The target is a DUF2188 domain-containing protein from Curtobacterium.

Target sequence: MTDQHGITWQQDSETTWTARADDAVVATVTLGRQYELLSADDAVRGSHSSFGSAQAQFEAHRQWAESVQPD

Starting antibody Fv, with heavy (HC) and light (LC) chains each numbered sequentially: VH: EVQLVQSGAEVKKPGESLKISCKGSGYTFTDYGIGWVRQMPGKGLEWMGDILLEFSYPTYSEKFKVQVTISADKSISTAYLQWSSLKASDTAMYYCARMVTGEGFEDYIVLDYWGQGTLVTVSS VL: DIVMTQTPLSLSVTPGQPASISCRSSQSLDSSGGDTNLHWYLQKPGQSPQLLIYKVSNRASGVPDRFSGSGSGTDFTLKISRVEAEDVGVYYCSQGNKEADTFGQGTKVEIK

Predicted complex (target, then binder):
Amino acid sequence: MTDQHGITWQQDSETTWTARADDAVVATVTLGRQYELLSADDAVRGSHSSFGSAQAQFEAHRQWAESVQPD
Amino acid sequence: EVQLVQSGAEVKKPGESLKISCKGSGYTFTDYGIGWVRQMPGKGLEWMGDILLEFSYPTYSEKFKVQVTISADKSISTAYLQWSSLKASDTAMYYCARMVTGEGFEDYIVLDYWGQGTLVTVSS
Amino acid sequence: DIVMTQTPLSLSVTPGQPASISCRSSQSLDSSGGDTNLHWYLQKPGQSPQLLIYKVSNRASGVPDRFSGSGSGTDFTLKISRVEAEDVGVYYCSQGNKEADTFGQGTKVEIK
Repeated sequence: MTDQHGITWQQDSETTWTARADDAVVATVTLGRQYELLSADDAVRGSHSSFGSAQAQFEAHRQWAESVQPD
Repeated sequence: EVQLVQSGAEVKKPGESLKISCKGSGYTFTDYGIGWVRQMPGKGLEWMGDILLEFSYPTYSEKFKVQVTISADKSISTAYLQWSSLKASDTAMYYCARMVTGEGFEDYIVLDYWGQGTLVTVSS
Repeated sequence: DIVMTQTPLSLSVTPGQPASISCRSSQSLDSSGGDTNLHWYLQKPGQSPQLLIYKVSNRASGVPDRFSGSGSGTDFTLKISRVEAEDVGVYYCSQGNKEADTFGQGTKVEIK
């Protein structure tokens, strides 16, 4: 799965997904009893009943972080 | 109203297979999970496992993971608990329950609505 | 695995009197997100379990306010301010972490 901010989502196994920016891992989602989002910098974590919800949490945070960064 | 209706009581012999069901209604079935809980006669509650229904992915207690299979058919809002070869020690009441998970920063798992139970009797 | 230990295992109460049930976990149930996955269930005679309290102190829908929960870390308490006849049954505490649910042994509450 691909988004508009240079983030590529890839399903690495039946139960794991990674998000990459410029080939660097920036987040993971794992599926156990629920979907677990964890950003690589540990700034974002969350529990979800769907992959789409986990993905949305990370992308919203990343969009927010971009909006507060000065050039 | 949220309802979980389980299949009827079963009387089986050791070595036989069995599949019991739990049908959910009154809510969007795939927004939640279904958990299975065993209660042996005169004993307490034991979590066996659950299934998160968006992806239909089961998770098992270590005690039960080689003994049972948890599955679902989303098209008929039904979860299943299945044995390939019953033992006398499987005699118990089996409950299904709706599994609620937190979202985002809320991190919890709880069983909020329970089925009526399915009594399984396995005797030689 | 997390072990949940309830005390007492049996409790006889005069109607109108308070009751208190203790639940202890073998590990802290505090999470880094602040949620504590400690729940209470009631199984009335001949019935399925029902959710009573979730996340330590939140009453489930339809549960009377004479039921209250408290605690943190490894020590939790369910209180019934005035026990009524319909409160008889077996009370279970549980924890629900990312790996498993674990129930206490149950506390049977009876009327004297």

All structures and binding outcomes described here are computed, not measured.

## Mutant 1: LC D101W

LC D101W, in CDR-L3, is predicted to diminish binding sharply. The aspartate forms a salt bridge with R33, an arginine in a target loop, and with tryptophan in its place the complex cannot be modelled reliably. The mutation removes a negative charge and adds a bulky ring, either of which could be responsible. The starting design remains the parent sequence, the one on which each mutant is built.

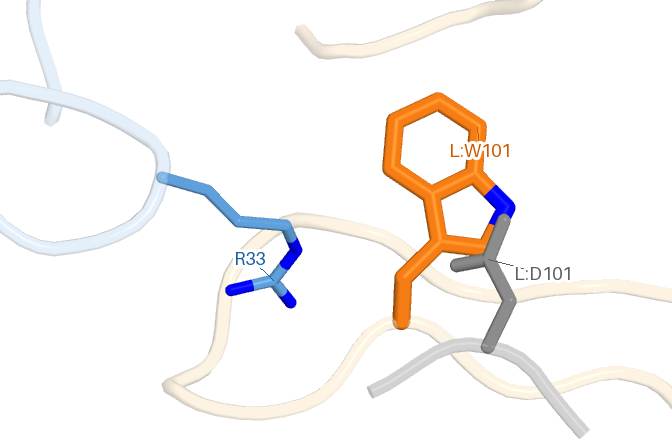
LC D101W beside target R33, with the old side chain in gray, the new one in orange and the target in blue. The close-ups each come from a single predicted structure, whose polar contacts are dashed; the text follows the consensus of the predictions, so the two can differ.

## Mutant 2: HC D50F

HC D50F, in CDR-H2, is computed to be highly unfavorable. HC D50 makes a second salt bridge with target R33, and the phenylalanine mutant has no dependable binding geometry. An arginine held within an interface gives up contact with water, so it probably needs both nearby carboxylates to compensate.

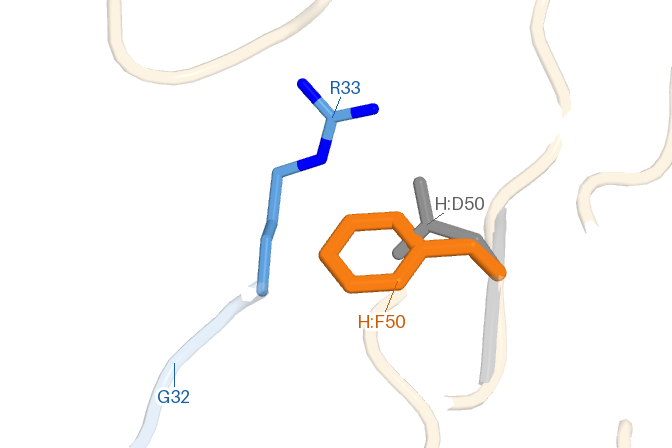
HC D50F overlaid on the parent's pose, with target G32 and R33.

## Mutant 3: HC M99E

The CDR-H3 mutation HC M99E is predicted to diminish binding. Methionine only grazes target R33, yet glutamate leaves the antibody's placement uncertain. Another acid near an arginine can look attractive, but this one already has two acidic partners. A third may repel them or be costly to bury.

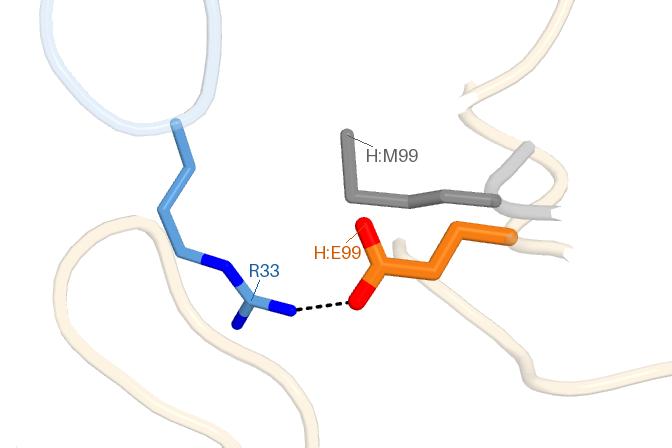
HC M99E next to target R33.

## Mutant 4: HC I109P

HC I109P, also in CDR-H3, is computed to be unfavorable. Proline rests against target R33 and Q34 as isoleucine does, but contacts shift elsewhere. HC T101, G102 and F105 pick up contacts with target S49, Q34 and R45, respectively. Meanwhile HC E54 loses its hold on target Y35 and S50, and HC D107 loses its hydrogen bond to target Q34. Proline's constrained backbone may reshape the loop at a cost that the new contacts do not repay.

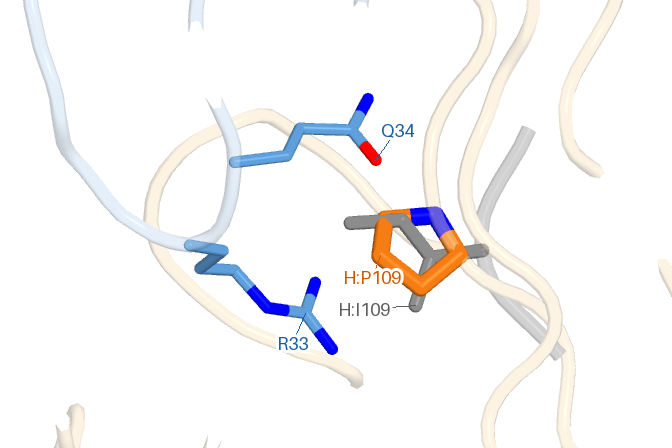
HC I109P with target R33 and Q34.

## Mutant 5: HC Y57A

Trimming a CDR-H2 side chain with HC Y57A is predicted to diminish binding. The tyrosine lies against target T15 and L31, and the alanine mutant yields no trustworthy model of the complex. A methyl group is probably too short to cover the surface that the ring spans.

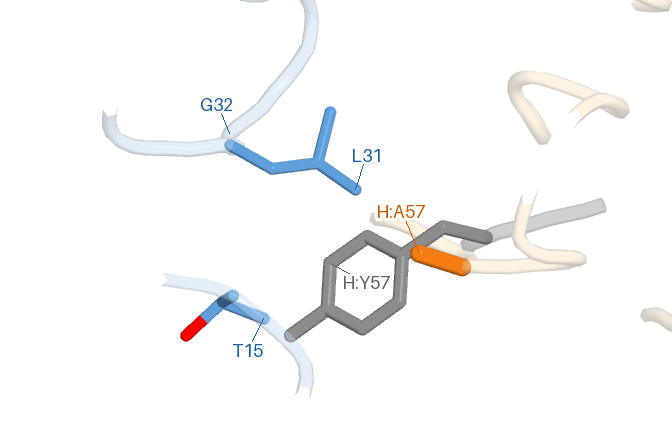
HC Y57A near target T15, L31 and G32.

## Mutant 6: HC T59L

HC T59L, in CDR-H2, is computed to be unfavorable. Threonine contacts target R33 and hydrogen bonds to the backbone of target G32. Leucine keeps the first contact but has no hydroxyl for the second, and HC F55 also loses its packing against target L31. A larger, wholly nonpolar side chain seems to fit this spot less well.

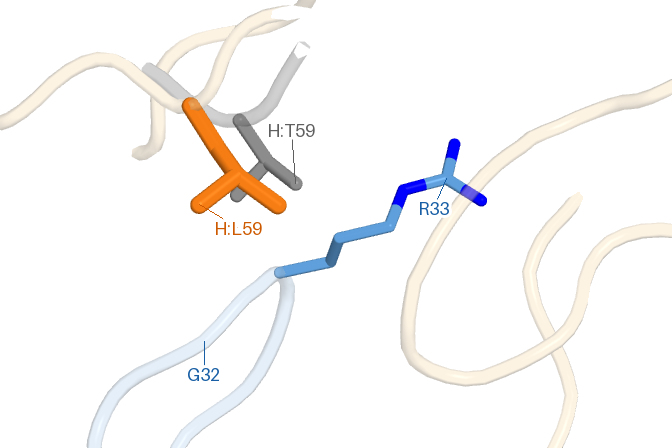
HC T59L beside target G32 and R33.

## Mutant 7: HC G104T

In CDR-H3, HC G104T is predicted to diminish binding. The glycine makes a backbone-to-backbone hydrogen bond with S47 in a target strand, whereas the mutant settles into no clear binding mode. Even a backbone contact can depend on the side chain: branched threonine may crowd the strand or resist a conformation that glycine adopts easily.

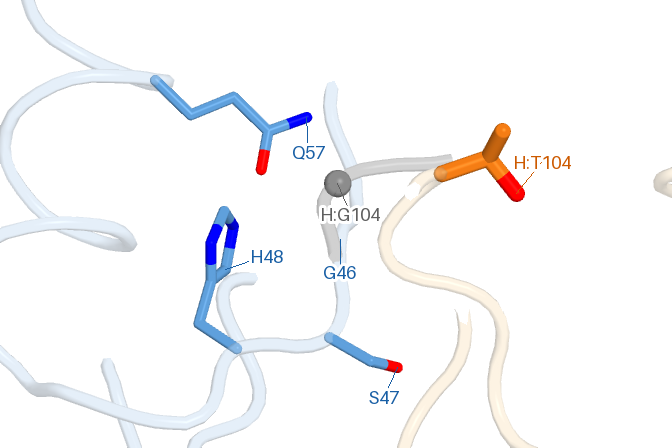
HC G104T overlaid on the parent's pose, with target G46, S47, H48 and Q57.

## Mutant 8: HC F105Q

HC F105Q is computed to be roughly neutral. Both side chains at this CDR-H3 position merely brush target R45 and Q57, which suggests that the aromatic ring contributes little. HC D107 gains packing against target S47 without evident benefit, and the parent sequence stays as it is.

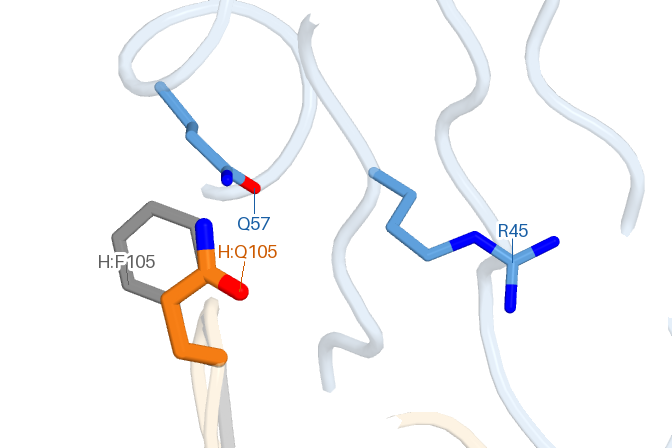
HC F105Q with target R45 and Q57.

## Mutant 9: HC I109L

HC I109L is predicted to boost binding greatly. Leucine sits against target R33 and Q34, just as isoleucine does. Around it, HC Y57 gains contact with target G32, HC T101 with target S49, and the HC G102 backbone hydrogen bonds to target Q34. Hydrogen bonds are lost from HC T59, E103 and D107 to target G32, H48 and S47, respectively.

The HC T101 and G102 gains also appear with proline, so they cannot alone explain the result. Leucine branches farther from the backbone than isoleucine and lacks proline's ring, which may let it fill the space with less strain. This mutant becomes the parent sequence.

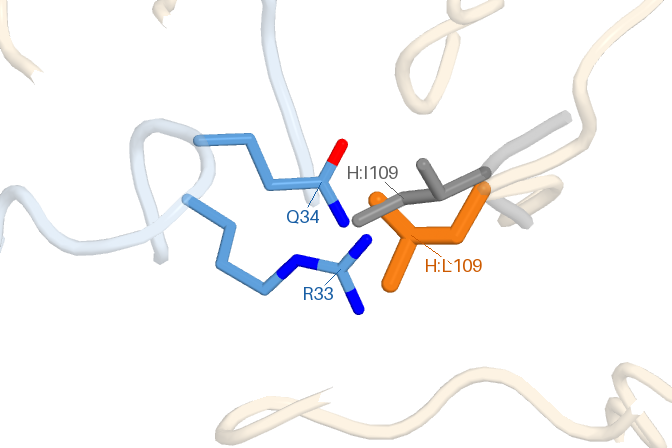
HC I109L against target R33 and Q34.

## Mutant 10: HC T101V

HC T101V, in CDR-H3, leaves predicted binding about the same. Valine has nearly the shape of threonine and preserves the packing against target Q34 and S49. Shape therefore seems to matter more here than the hydroxyl. The mutation is not carried forward.

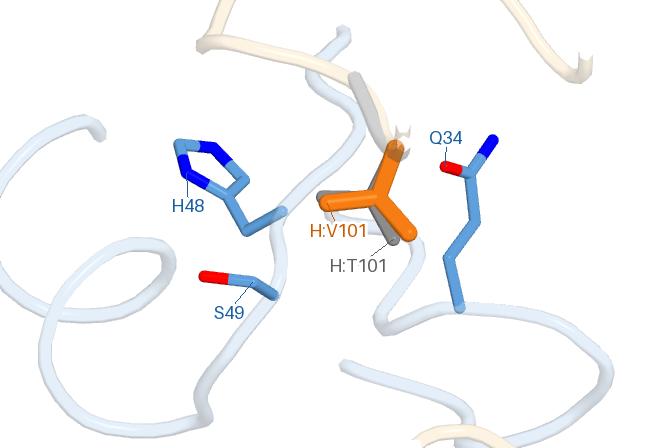
HC T101V near target Q34, H48 and S49.

## Mutant 11: HC G102Y

At the next position, HC G102Y is computed to be strongly unfavorable. The glycine backbone hydrogen bonds to target Q34, and with tyrosine the antibody can no longer be placed with confidence. The loop probably runs too close to the target here to admit a large ring, or relies on glycine's flexibility.

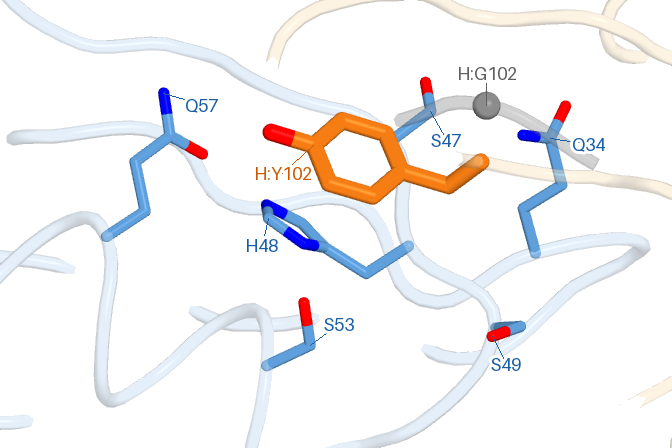
HC G102Y among target Q34, S47, H48, S49, S53 and Q57.

## Mutant 12: HC Y57S

HC Y57S is predicted to diminish binding. In the parent sequence the tyrosine covers target T15, L31 and G32, while serine makes only glancing contact with L31. Serine offers a hydroxyl yet falls short, as alanine does, which points to the ring's reach and broad surface as the useful features.

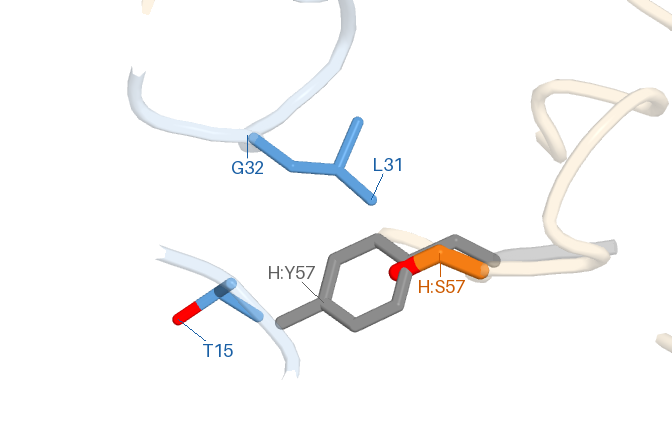
HC Y57S with target T15, L31 and G32.

## Mutant 13: HC L52F

The CDR-H2 mutation HC L52F is computed to be very unfavorable. Leucine nestles against target Q34, Y35 and S49. Phenylalanine keeps the latter two but trades Q34 for target L31. That modest exchange does not readily explain so large an effect, though the rigid ring may fit poorly in a space suited to leucine.

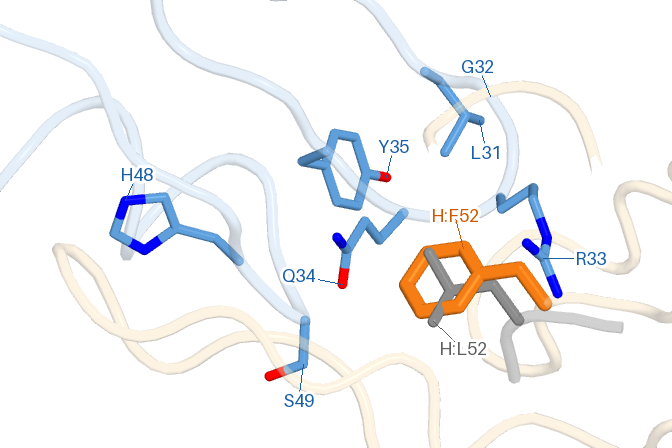
HC L52F beside target L31 through Y35, H48 and S49.

## Mutant 14: LC N97F

LC N97F, in CDR-L3, is predicted to diminish binding severely. The asparagine's backbone hydrogen bonds to target R33, and the mutant gives no reliable bound structure. Phenylalanine has the same backbone atoms, so the harm is probably indirect, with the ring distorting the loop or crowding the arginine.

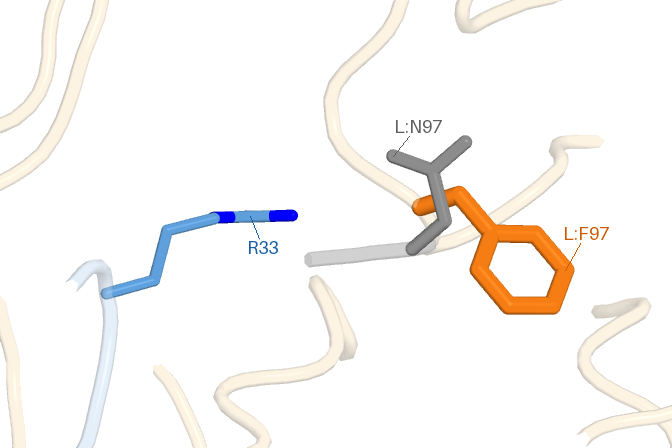
LC N97F overlaid on the parent's pose, with target R33.

## Mutant 15: HC F55A

Trimming a CDR-H2 side chain with HC F55A is computed to be favorable. Phenylalanine contacts target E14 and L31. Alanine retains only the L31 contact, while HC M99 now packs against target R33. Removing the ring may let the antibody seat more comfortably, so a side chain that touches more of the target is not necessarily helping. The mutation joins HC I109L in the parent sequence.

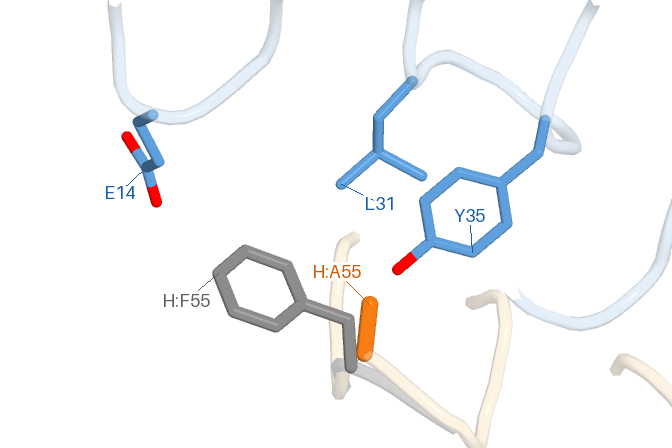
HC F55A near target E14, L31 and Y35.

## Mutant 16: HC A55L

At the same position, HC A55L is predicted to diminish binding. Alanine packs against target L31, but the larger leucine only skims target L31 and Y35. With both leucine and phenylalanine faring worse than alanine, this site appears to prefer a small side chain. Alanine stays.

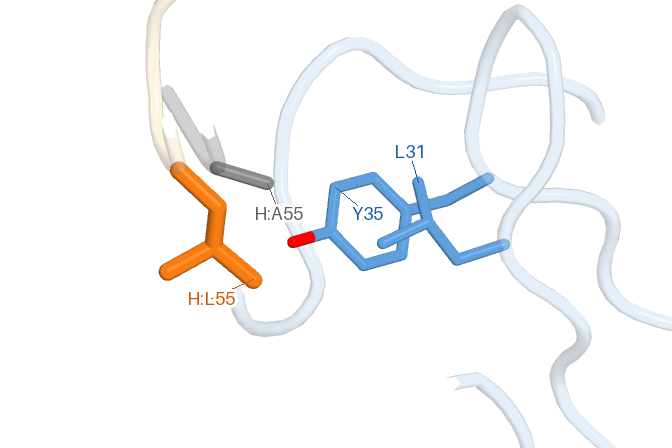
HC A55L with target L31 and Y35.

## Mutant 17: LC A100S

Predicted binding is essentially unchanged by LC A100S, in CDR-L3. Alanine and serine make the same backbone hydrogen bond to target R33, and the added hydroxyl gains no contact with the target. The parent sequence keeps alanine.

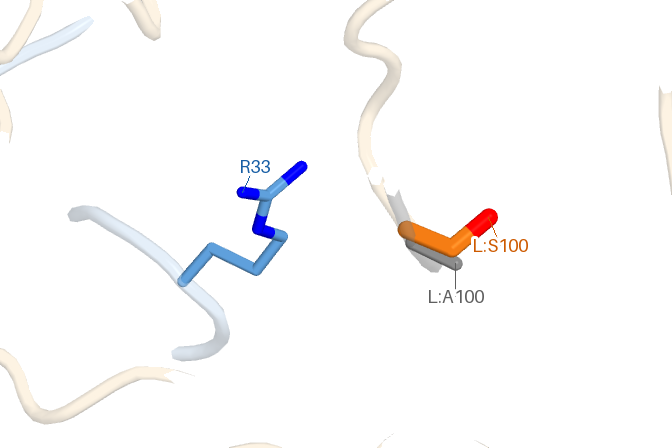
LC A100S next to target R33.

## Mutant 18: LC A100L

LC A100L is computed to be about neutral. The backbone hydrogen bond to target R33 persists, suggesting that this position has room for a larger side chain. LC K98 gains a salt bridge with target E36 and a hydrogen bond to target S47, but these bring no clear benefit, perhaps because water competes for the same groups. The mutation is not kept.

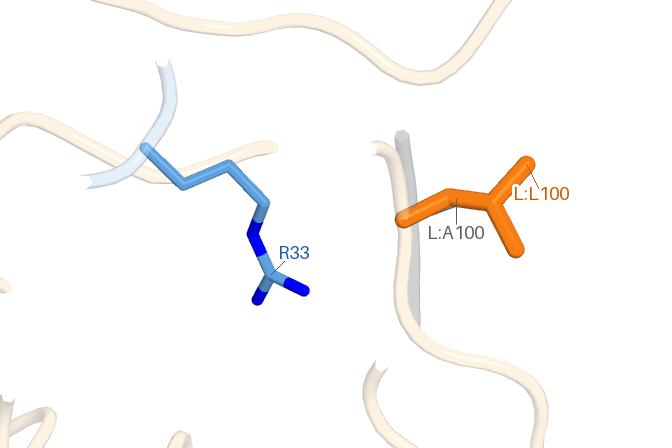
LC A100L next to target R33.

## The resulting design

The best design carries HC I109L and HC F55A. It is predicted to bind far better than the starting antibody, and its interface is modelled with confidence.

Final sequence: VH: EVQLVQSGAEVKKPGESLKISCKGSGYTFTDYGIGWVRQMPGKGLEWMGDILLEASYPTYSEKFKVQVTISADKSISTAYLQWSSLKASDTAMYYCARMVTGEGFEDYLVLDYWGQGTLVTVSS VL: DIVMTQTPLSLSVTPGQPASISCRSSQSLDSSGGDTNLHWYLQKPGQSPQLLIYKVSNRASGVPDRFSGSGSGTDFTLKISRVEAEDVGVYYCSQGNKEADTFGQGTKVEIK

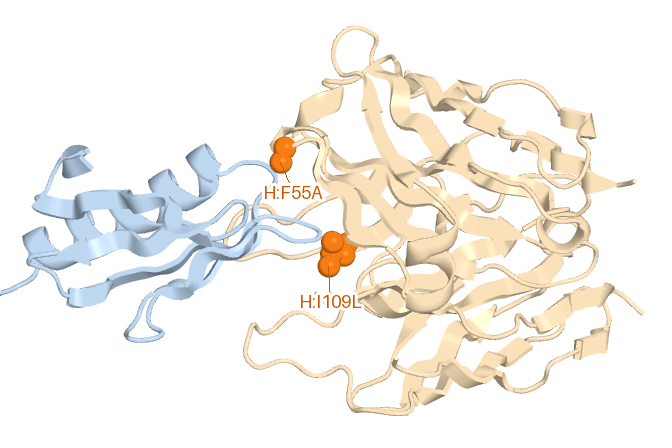
The whole final complex, with the target in pale blue, the antibody in pale orange and the side chains of HC A55 and L109 as orange spheres.

## What this target wants from a binder

The predictions favor a binder that encloses target R33. Aspartates at HC 50 and LC 101 pair with its charge, the backbones of LC 97 and 100 hydrogen bond to it, and HC W47, T59, M99 and L109 pack around it. At HC 109, leucine is favored over both isoleucine and proline.

On the neighboring surface, the preferred size depends on the position: tyrosine at HC 57 to cover target T15, L31 and G32, leucine at HC 52 against target Q34, Y35 and S49, and a small alanine at HC 55 beside target L31. In CDR-H3, the predictions favor keeping glycine at HC 102 and 104, where the backbone bonds to target Q34 and S47.

The computed results argue against aromatic replacements at HC 50, 52 and 102 or LC 97 and 101, an extra acid at HC 99, leucine at HC 55 or 59, threonine at HC 104, and shortening HC 57. HC 101, HC 105 and LC 100 tolerate the mutations tried, with no clear gain in predicted binding.